The target is Topoisomerase I damage affected protein 2 from the yeast Komagataella, or possibly one domain of it. The binder, an antibody Fv, meets a site made of a loop rich in acidic residues and the helical stretch that follows it.

Target sequence: MKIEETKQINIESLPLEKDLLVEKIKSAVEDPELELGPELVKKLISEILGELTSKSSLHKFFVNVVRIQGVEGDNLNICNTSGGHWDQHKDGLLNFKVEVEGGILMVSIVWLRSQ

Starting design: VH: EVQLQQSGPELVQPGASVKISCKTSGYGVEKLTTHWVKQSHGKSLEWIGGIPMRNAATSYKQSFKDKATLTVDKSSSTAYMELNSLTSEDSAVYYCATKQFAYWGQGTLVTVSA VL: DILLTQSPAILSVSPGERVSFSCRASQSVIIALHWFQQRINGSPRLLIEYADLLQSGIPSRFSGSGSGTDFTLTINSVESEDIADYYCQQQLDLPFTFGSGTKLEIK

Predicted complex (target, then binder):
Amino acid sequence: MKIEETKQINIESLPLEKDLLVEKIKSAVEDPELELGPELVKKLISEILGELTSKSSLHKFFVNVVRIQGVEGDNLNICNTSGGHWDQHKDGLLNFKVEVEGGILMVSIVWLRSQ
Amino acid sequence: EVQLQQSGPELVQPGASVKISCKTSGYGVEKLTTHWVKQSHGKSLEWIGGIPMRNAATSYKQSFKDKATLTVDKSSSTAYMELNSLTSEDSAVYYCATKQFAYWGQGTLVTVSA
Amino acid sequence: DILLTQSPAILSVSPGERVSFSCRASQSVIIALHWFQQRINGSPRLLIEYADLLQSGIPSRFSGSGSGTDFTLTINSVESEDIADYYCQQQLDLPFTFGSGTKLEIK
Repeated sequence: MKIEETKQINIESLPLEKDLLVEKIKSAVEDPELELGPELVKKLISEILGELTSKSSLHKFFVNVVRIQGVEGDNLNICNTSGGHWDQHKDGLLNFKVEVEGGILMVSIVWLRSQ
Repeated sequence: EVQLQQSGPELVQPGASVKISCKTSGYGVEKLTTHWVKQSHGKSLEWIGGIPMRNAATSYKQSFKDKATLTVDKSSSTAYMELNSLTSEDSAVYYCATKQFAYWGQGTLVTVSA
Repeated sequence: DILLTQSPAILSVSPGERVSFSCRASQSVIIALHWFQQRINGSPRLLIEYADLLQSGIPSRFSGSGSGTDFTLTINSVESEDIADYYCQQQLDLPFTFGSGTKLEIK
């Protein structure tokens, strides 16, 4: 299992330490009770949002996960590109590529300061 | 698929203990957590606790911490719940469930006679 | 503990009608809200995980929605086999908790 940060914008405005999100991703993906599939993705989203909302009531958060199965990693060049129109001092984005047995998860996390 | 088979009904005296078994069969069962749930007659479901087969790192609802003891036997893929110091309030159907509550046992009726 | 409040306690509908079950949490459970069916003398049966993820083998007439504190289970055309009690459950925080249930009756 390999977690690669593929993009970050304005990481200093993220309301928690980035490593907590990496730990949540690792914990969800390494859950021995879950296989790569829709349930694992829902758990991952739930845990990421849970951690983010526990640290800030002043943000709105958006988490998107693309699950890719049945691929051989060396045969694909997969990119996750995101953009927004936001406040460059308050808002930001963090993208991860998560390589697991059986597939790839492309995780995007956006935070928007509502105040 | 996963199947759970629970031990049969129990009729017991107040103050006694009872030990309920939940045998899990199927692929990958050694990785699963067994949860225990109480359902009193005509009432909702109440989570008691959970125990992972792999490491027995048990979690309990606080109100059951002194009432219930969860154990596992890896060699038989069987989880156990022991209820101690039984009272009429412990009379209920007890379920085991696993794989994030996707699979349930058939339930074990415990009746504590007055 | 996160309290789950289900309303109404009883739903009485005719076959073929659309019915919705409400579940409200005392604090946000994000999307960690699951739905179960329990027929008379039966064990609970998982219908929906994580608010809207329909379980394999569950008829497509069942659906779920919601996030945060307000969640809905919907049957878009009730059938006689749907007579049961329905429970919501949160799995965000320990202890896991269930709602008090809604009984579905067919007229």

The loop runs from target Asp31 to Glu35, and the helical part from Pro38 to Gly50. Numbering is sequential along each chain, with binder residues marked VH or VL. None of these binders has been made or tested, and every structure and binding effect is a computed prediction. Each trial edits the incumbent, the best design so far, and is compared with it.

## Trial 1

Problem: What happens when VH Leu32 goes to Arg and VL Leu53 to Glu?

Solution: Computed binding goes down sharply. In the starting design, VH Leu32 in CDR-H1 rests against target Glu33, and VL Leu53 in CDR-L2 against target Pro38 and Glu39. The variant cannot be placed reliably. Charging two nonpolar contacts may be costly, but the edits cannot be judged separately.

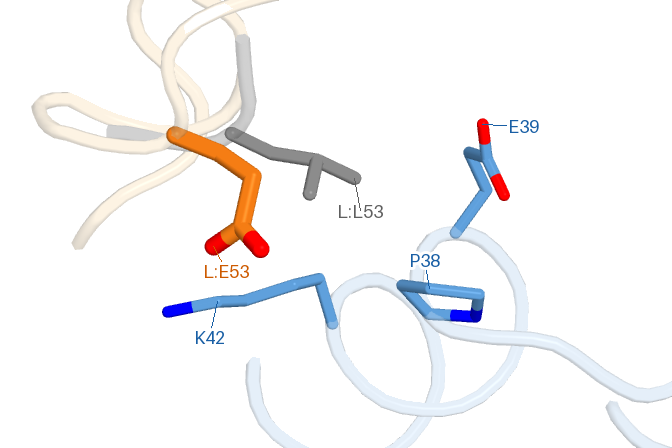
VL Leu53 to Glu near target Pro38, Glu39 and Lys42, with the old side chain gray, the new one orange and the target's residues blue. These views use one predicted model apiece and draw its polar contacts as dashes; the description keeps to bonds found in a majority of the models.

## Trial 2

Problem: How does the design fare with VH Arg54 to Tyr and VL Asp52 to Glu?

Solution: The modelled interface deteriorates badly. At VH 54 in CDR-H2, Tyr touches target Pro32 as Arg did. At VL 52 in CDR-L2, the longer Glu keeps the salt bridge to target Lys42 and also leans on it. VL Tyr50 loses target Ser46, but these small shifts do not explain so large a drop.

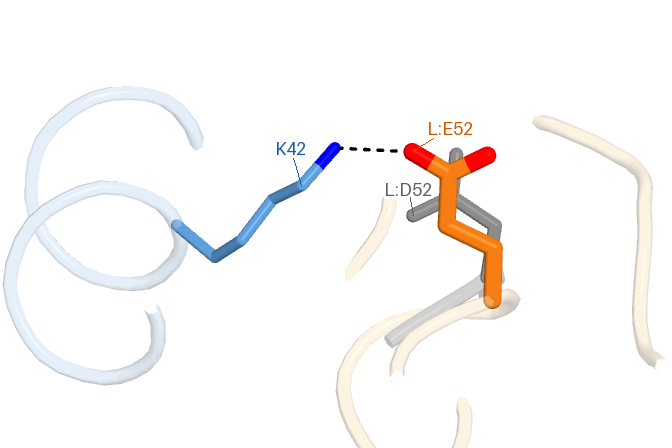
VL Asp52 to Glu beside target Lys42.

## Trial 3

Problem: What follows from VH Leu32 to Lys with VL Leu53 to Arg?

Solution: The pair is predicted to be strongly deleterious. The leucines lay against target Glu33 and Glu39, so positive charges might seem suitable, yet no dependable binding mode emerges. A nearby acid evidently does not guarantee a useful salt bridge.

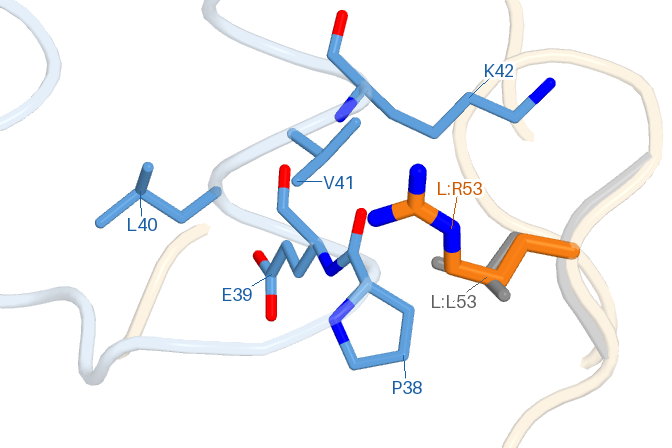
VL Leu53 to Arg, laid onto the earlier design's pose, with target Pro38, Glu39, Leu40, Val41 and Lys42.

## Trial 4

Problem: What is the effect of VH Thr33 to Val and VH Ala102 to Arg?

Solution: Computed binding goes up, and both edits are carried forward. In CDR-H1, VH Val33 keeps the backbone hydrogen bond to target Glu33 and replaces threonine's other hydrogen bond with packing. In CDR-H3, VH Arg102 grazes target Leu34 and Glu39, where Ala made no lasting contact.

Nearby, VH Lys99 gains a backbone hydrogen bond to target Glu33 and a salt bridge to Glu35, while VH Gln100 gains a hydrogen bond to target Asp31. A better seated CDR-H3 may explain the gain, though neither edit can claim it alone.

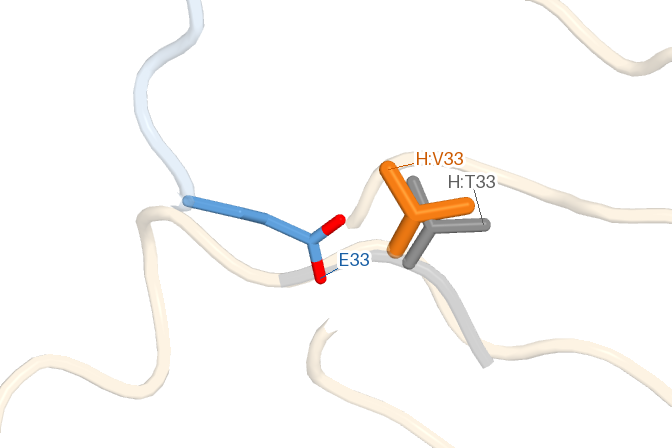
VH Thr33 to Val beside target Glu33.

## Trial 5

Problem: How do VH Gln100 to Gly and VL Tyr50 to Leu affect the design?

Solution: Computed binding falls steeply. VH Gln100 hydrogen-bonded to target Asp31 and touched Leu34, while VL Tyr50 in CDR-L2 lay across target Lys42, Lys43 and Ser46. The variant's position is uncertain, perhaps because side-chain contact is taken from both loop and helix.

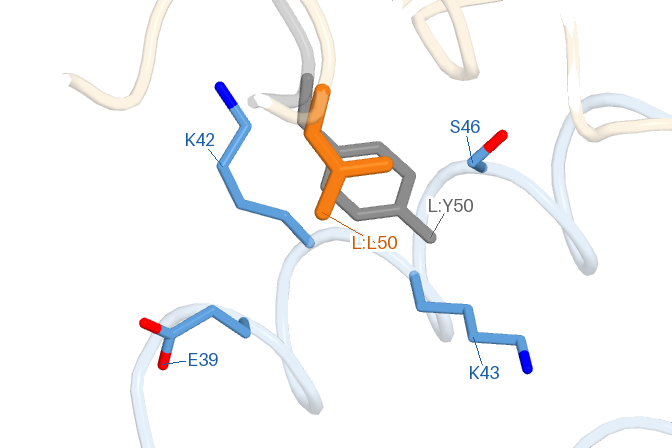
VL Tyr50 to Leu with target Glu39, Lys42, Lys43 and Ser46.

## Trial 6

Problem: What comes of VH Leu32 to Gln together with VL Ile30 to Leu?

Solution: The modelled interface deteriorates severely. VH Leu32 met target Glu33, and VL Ile30 in CDR-L1 met target Leu49, Gly50 and Thr53. No trustworthy complex remains to inspect. Either the added polarity in VH or the altered branching in VL could be responsible.

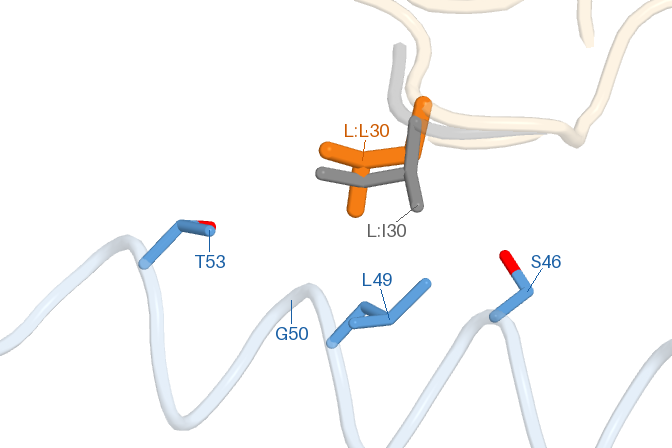
VL Ile30 to Leu with target Ser46, Leu49, Gly50 and Thr53.

## Trial 7

Problem: What happens with VH Leu32 to Phe and VL Tyr50 to Ile?

Solution: These edits are predicted to be highly deleterious. The model no longer settles on an arrangement, so nothing can be said to replace the contact of VH Leu32 with target Glu33 or that of VL Tyr50 with the helix. Both newcomers are hydrophobic, which suggests that shape matters too.

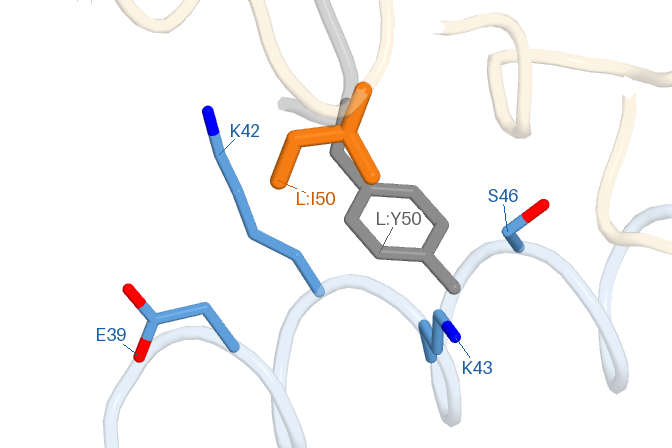
VL Tyr50 to Ile with target Glu39, Lys42, Lys43 and Ser46.

## Trial 8

Problem: How does the design respond to VH Leu32 to Tyr and VL Tyr50 to Gly?

Solution: Computed binding drops a long way, and the docking is unreliable. A bulky ring replaces the leucine beside target Glu33, while Gly removes the side chain that covered target Lys42, Lys43 and Ser46. Either change could unseat the binder.

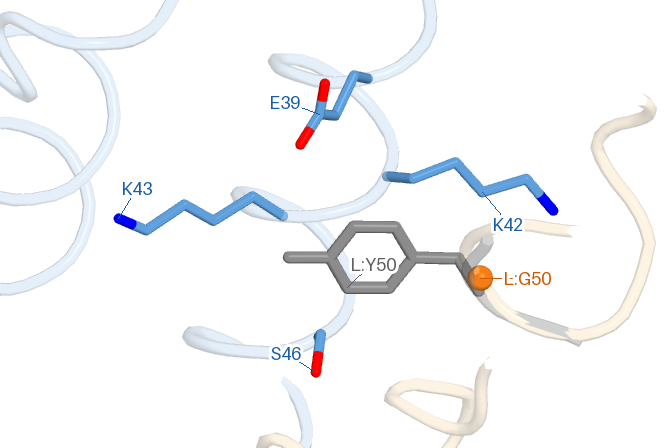
VL Tyr50 to Gly, laid onto the earlier design's pose, with target Glu39, Lys42, Lys43 and Ser46.

## Trial 9

Problem: What does VH Gln100 to Lys do on its own?

Solution: The modelled interface improves, and this variant becomes the incumbent. Gln offered a hydrogen bond to target Asp31. Lys forms salt bridges with both Asp31 and Glu33 and keeps the contact with Leu34, while VL Leu53 also comes to touch target Lys42. Pairing with two acids probably outweighs the repulsion from nearby target Lys43.

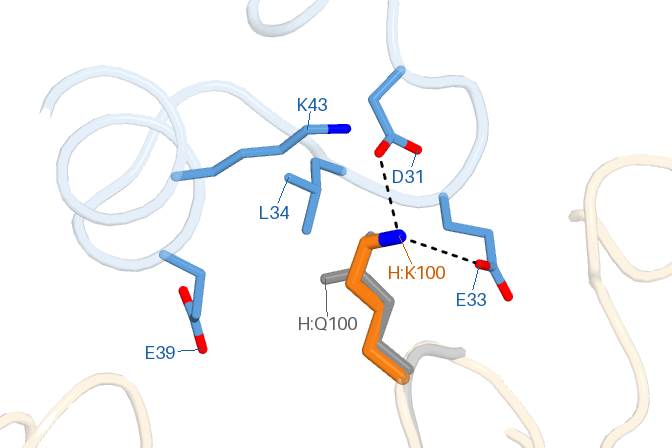
VH Gln100 to Lys with target Asp31, Glu33, Leu34, Glu39 and Lys43.

## Trial 10

Problem: What results from VH Leu32 to Val and VL Leu53 to Pro?

Solution: Computed binding goes down heavily. The shorter VH Val32 hardly reaches target Glu33, and VL Pro53 gives up leucine's hold on target Pro38, Glu39 and Lys42. VH Lys99 also loses its packing on target Glu33 and its salt bridge to Glu35. New contacts, from VH Tyr27 to target Glu35 and VH Arg102 to target Glu39, apparently cannot compensate.

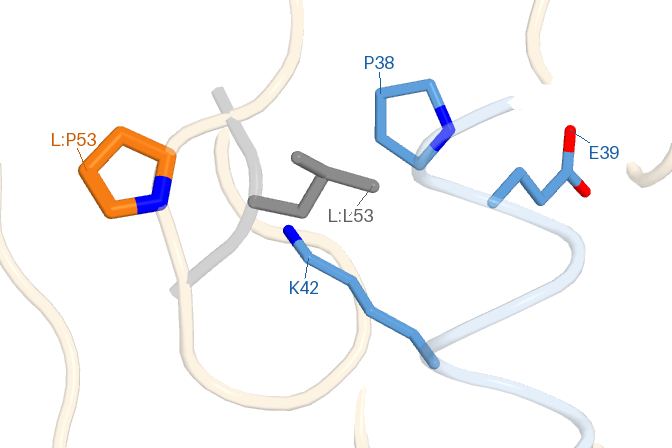
VL Leu53 to Pro with target Pro38, Glu39 and Lys42.

## Trial 11

Problem: How does VL Ile30 to Tyr fare alone?

Solution: The edit is predicted to be deleterious. Tyr keeps isoleucine's contacts with target Leu49 and Gly50, reaches Ser46 and hydrogen-bonds to Thr53. VL Tyr50 gains a backbone hydrogen bond with target Lys42, and VL Leu92 touches target Ser46. However, VL Ile31 and VL Tyr50 both lose that serine, so the ring may make its contacts at its neighbours' expense.

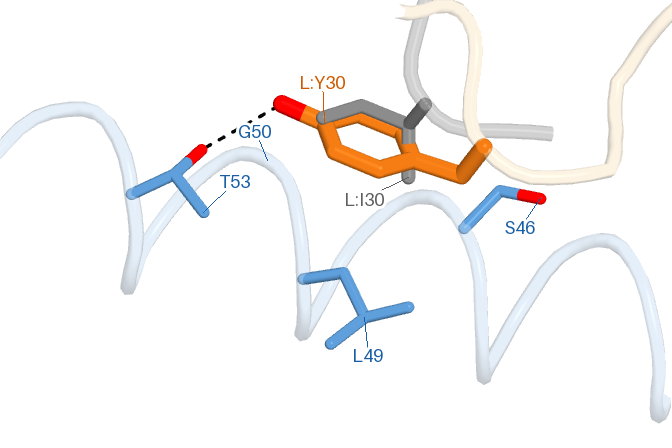
VL Ile30 to Tyr with target Ser46, Leu49, Gly50 and Thr53.

## Trial 12

Problem: What is the outcome of VH Lys31 to Glu with VH Lys99 to His?

Solution: The modelled interface deteriorates. In CDR-H1, VH Glu31 touches target Pro32 as Lys did. VH His99 preserves the contacts with target Glu33 and adds a hydrogen bond to its backbone, but the salt bridge to Glu35 disappears. Both edits remove positive charge facing an acidic loop, a plausible shared cause.

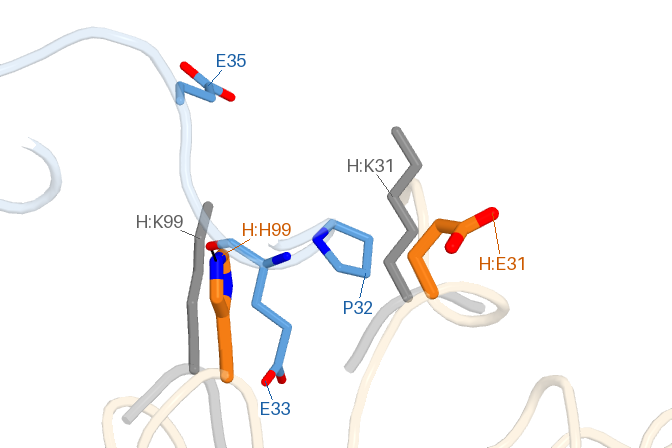
VH Lys99 to His and VH Lys31 to Glu with target Pro32, Glu33 and Glu35.

## Trial 13

Problem: What happens when the only edit is VL Tyr50 to Pro?

Solution: Computed binding plunges. The tyrosine spanned target Lys42, Lys43 and Ser46, and with Pro the model finds no convincing placement. This edit alone is enough to do the damage. Together with the paired Leu, Ile and Gly variants, it suggests that the broad ring matters, although proline may also distort CDR-L2.

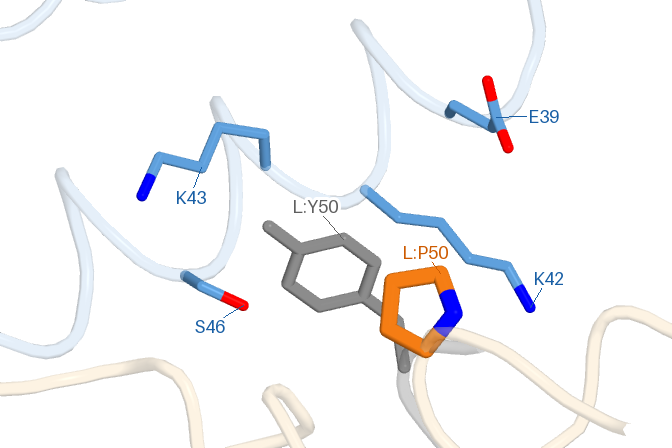
VL Tyr50 to Pro with target Glu39, Lys42, Lys43 and Ser46.

## Trial 14

Problem: How do VL Ile31 to Tyr and VL Gln55 to Arg change the design?

Solution: The pair is predicted to be beneficial, and both edits join the incumbent. In CDR-L1, VL Tyr31 keeps packing against target Lys42 and Ile45, and a backbone hydrogen bond replaces the packing on Ser46. In CDR-L2, VL Arg55 only brushes target Glu39, as Gln did.

VL Tyr50 gains a backbone hydrogen bond with target Lys42, and VL Ile30 trades target Gly50 for Ser46. VH Arg102 moves its salt bridge from target Glu39 to Glu35, which VH Lys99 releases. A closer fit along the helix may help, but neither edit is isolated.

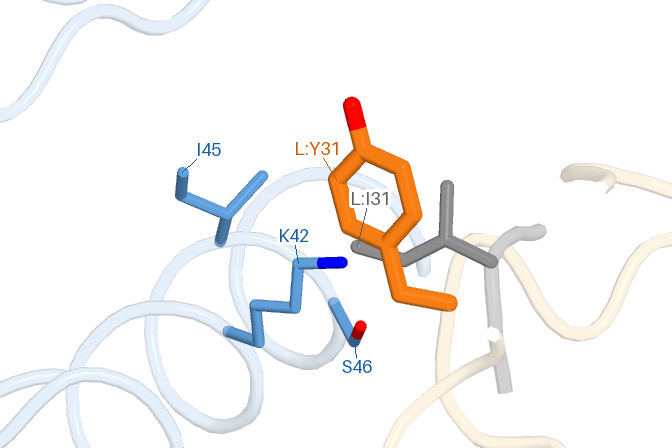
VL Ile31 to Tyr with target Lys42, Ile45 and Ser46.

## Trial 15

Problem: What is the effect of VH Lys100 to Glu?

Solution: Computed binding goes down. Glu still touches target Leu34 and turns the repulsion from Lys43 into a salt bridge. However, it forfeits the bridges to Asp31 and Glu33 and puts a negative charge near Asp31. Since Lys outperforms both Gln and Glu here, the loop's acids seem to matter more than the helix's lysine.

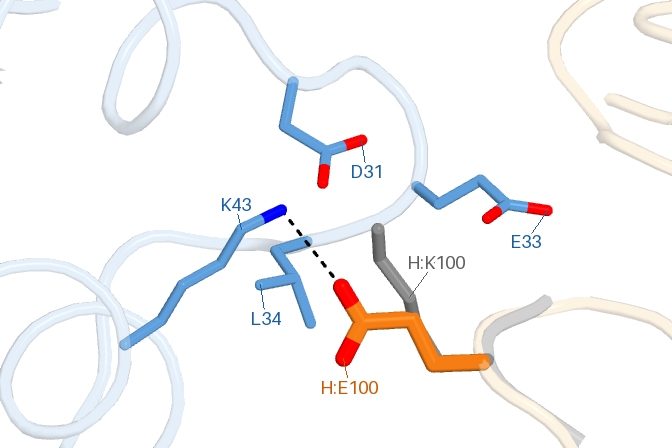
VH Lys100 to Glu with target Asp31, Glu33, Leu34 and Lys43.

## Trial 16

Problem: What follows from VH Arg102 to Lys?

Solution: The edit is predicted to be neutral, so the incumbent keeps Arg. Lys forms a salt bridge with target Glu39 in place of arginine's bridge with Glu35, and the framework residue VL Glu49 stops touching target Glu39. One ion pair seems to serve about as well as the other.

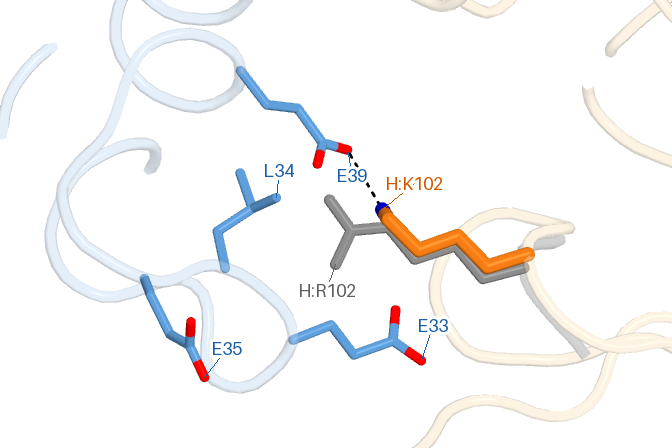
VH Arg102 to Lys with target Glu33, Leu34, Glu35 and Glu39.

## Trial 17

Problem: How does the design fare with VH Arg102 to Tyr and VL Tyr50 to Pro?

Solution: The modelled interface deteriorates greatly. VH Tyr102 exchanges the salt bridge to target Glu35 for a hydrogen bond to Glu39. VL Pro50 still touches target Glu39 and Lys42 but loses Lys43 and the backbone hydrogen bond with Lys42. Packing also lapses between VH Lys99 and target Glu33, and between VL Glu49 and target Glu39. The proline was very damaging alone in trial 13, so the effect of VH Tyr102 remains uncertain.

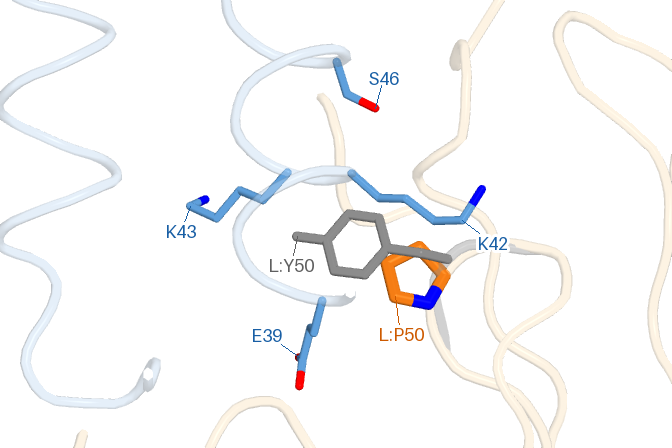
VL Tyr50 to Pro with target Glu39, Lys42, Lys43 and Ser46.

## The final design

The best design comes from trial 14. It carries VH Thr33 to Val, VH Gln100 to Lys, VH Ala102 to Arg, VL Ile31 to Tyr and VL Gln55 to Arg. Its computed binding is far above that of the start, and its interface is modelled with confidence.

Final design: VH: EVQLQQSGPELVQPGASVKISCKTSGYGVEKLVTHWVKQSHGKSLEWIGGIPMRNAATSYKQSFKDKATLTVDKSSSTAYMELNSLTSEDSAVYYCATKKFRYWGQGTLVTVSA VL: DILLTQSPAILSVSPGERVSFSCRASQSVIYALHWFQQRINGSPRLLIEYADLLRSGIPSRFSGSGSGTDFTLTINSVESEDIADYYCQQQLDLPFTFGSGTKLEIK

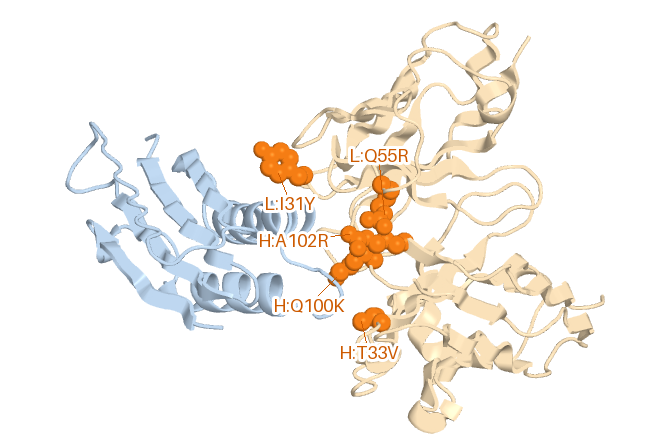
The whole final complex, with the target pale blue, the binder pale orange and the side chains that differ from the start as orange spheres.

Against the target's acidic loop, the predictions favor a positively charged CDR-H3. The clearest case is VH Lys100, which bridges target Asp31 and Glu33. At VH 102, either Arg or Lys finds an acid. VH Leu32, Val33 and Lys99 gather around target Glu33, the latter two with backbone hydrogen bonds.

Against the helix, they favor aromatic and aliphatic VL side chains. VL Tyr50 covers target Glu39, Lys42 and Lys43, VL Tyr31 meets target Lys42, Ile45 and Ser46, and VL Leu53 rests on target Pro38, Glu39 and Lys42. VL Ile30 packs against target Ser46 and Leu49, and VL Asp52 supplies a salt bridge to target Lys42.

The predictions argue against an acid at VH 100, Tyr at VL 30 and Pro at VL 50. They also favor keeping VL Tyr50, VH Leu32 and VL Leu53, since every variant that replaces one fares far worse, although the leucines are only ever changed alongside another residue.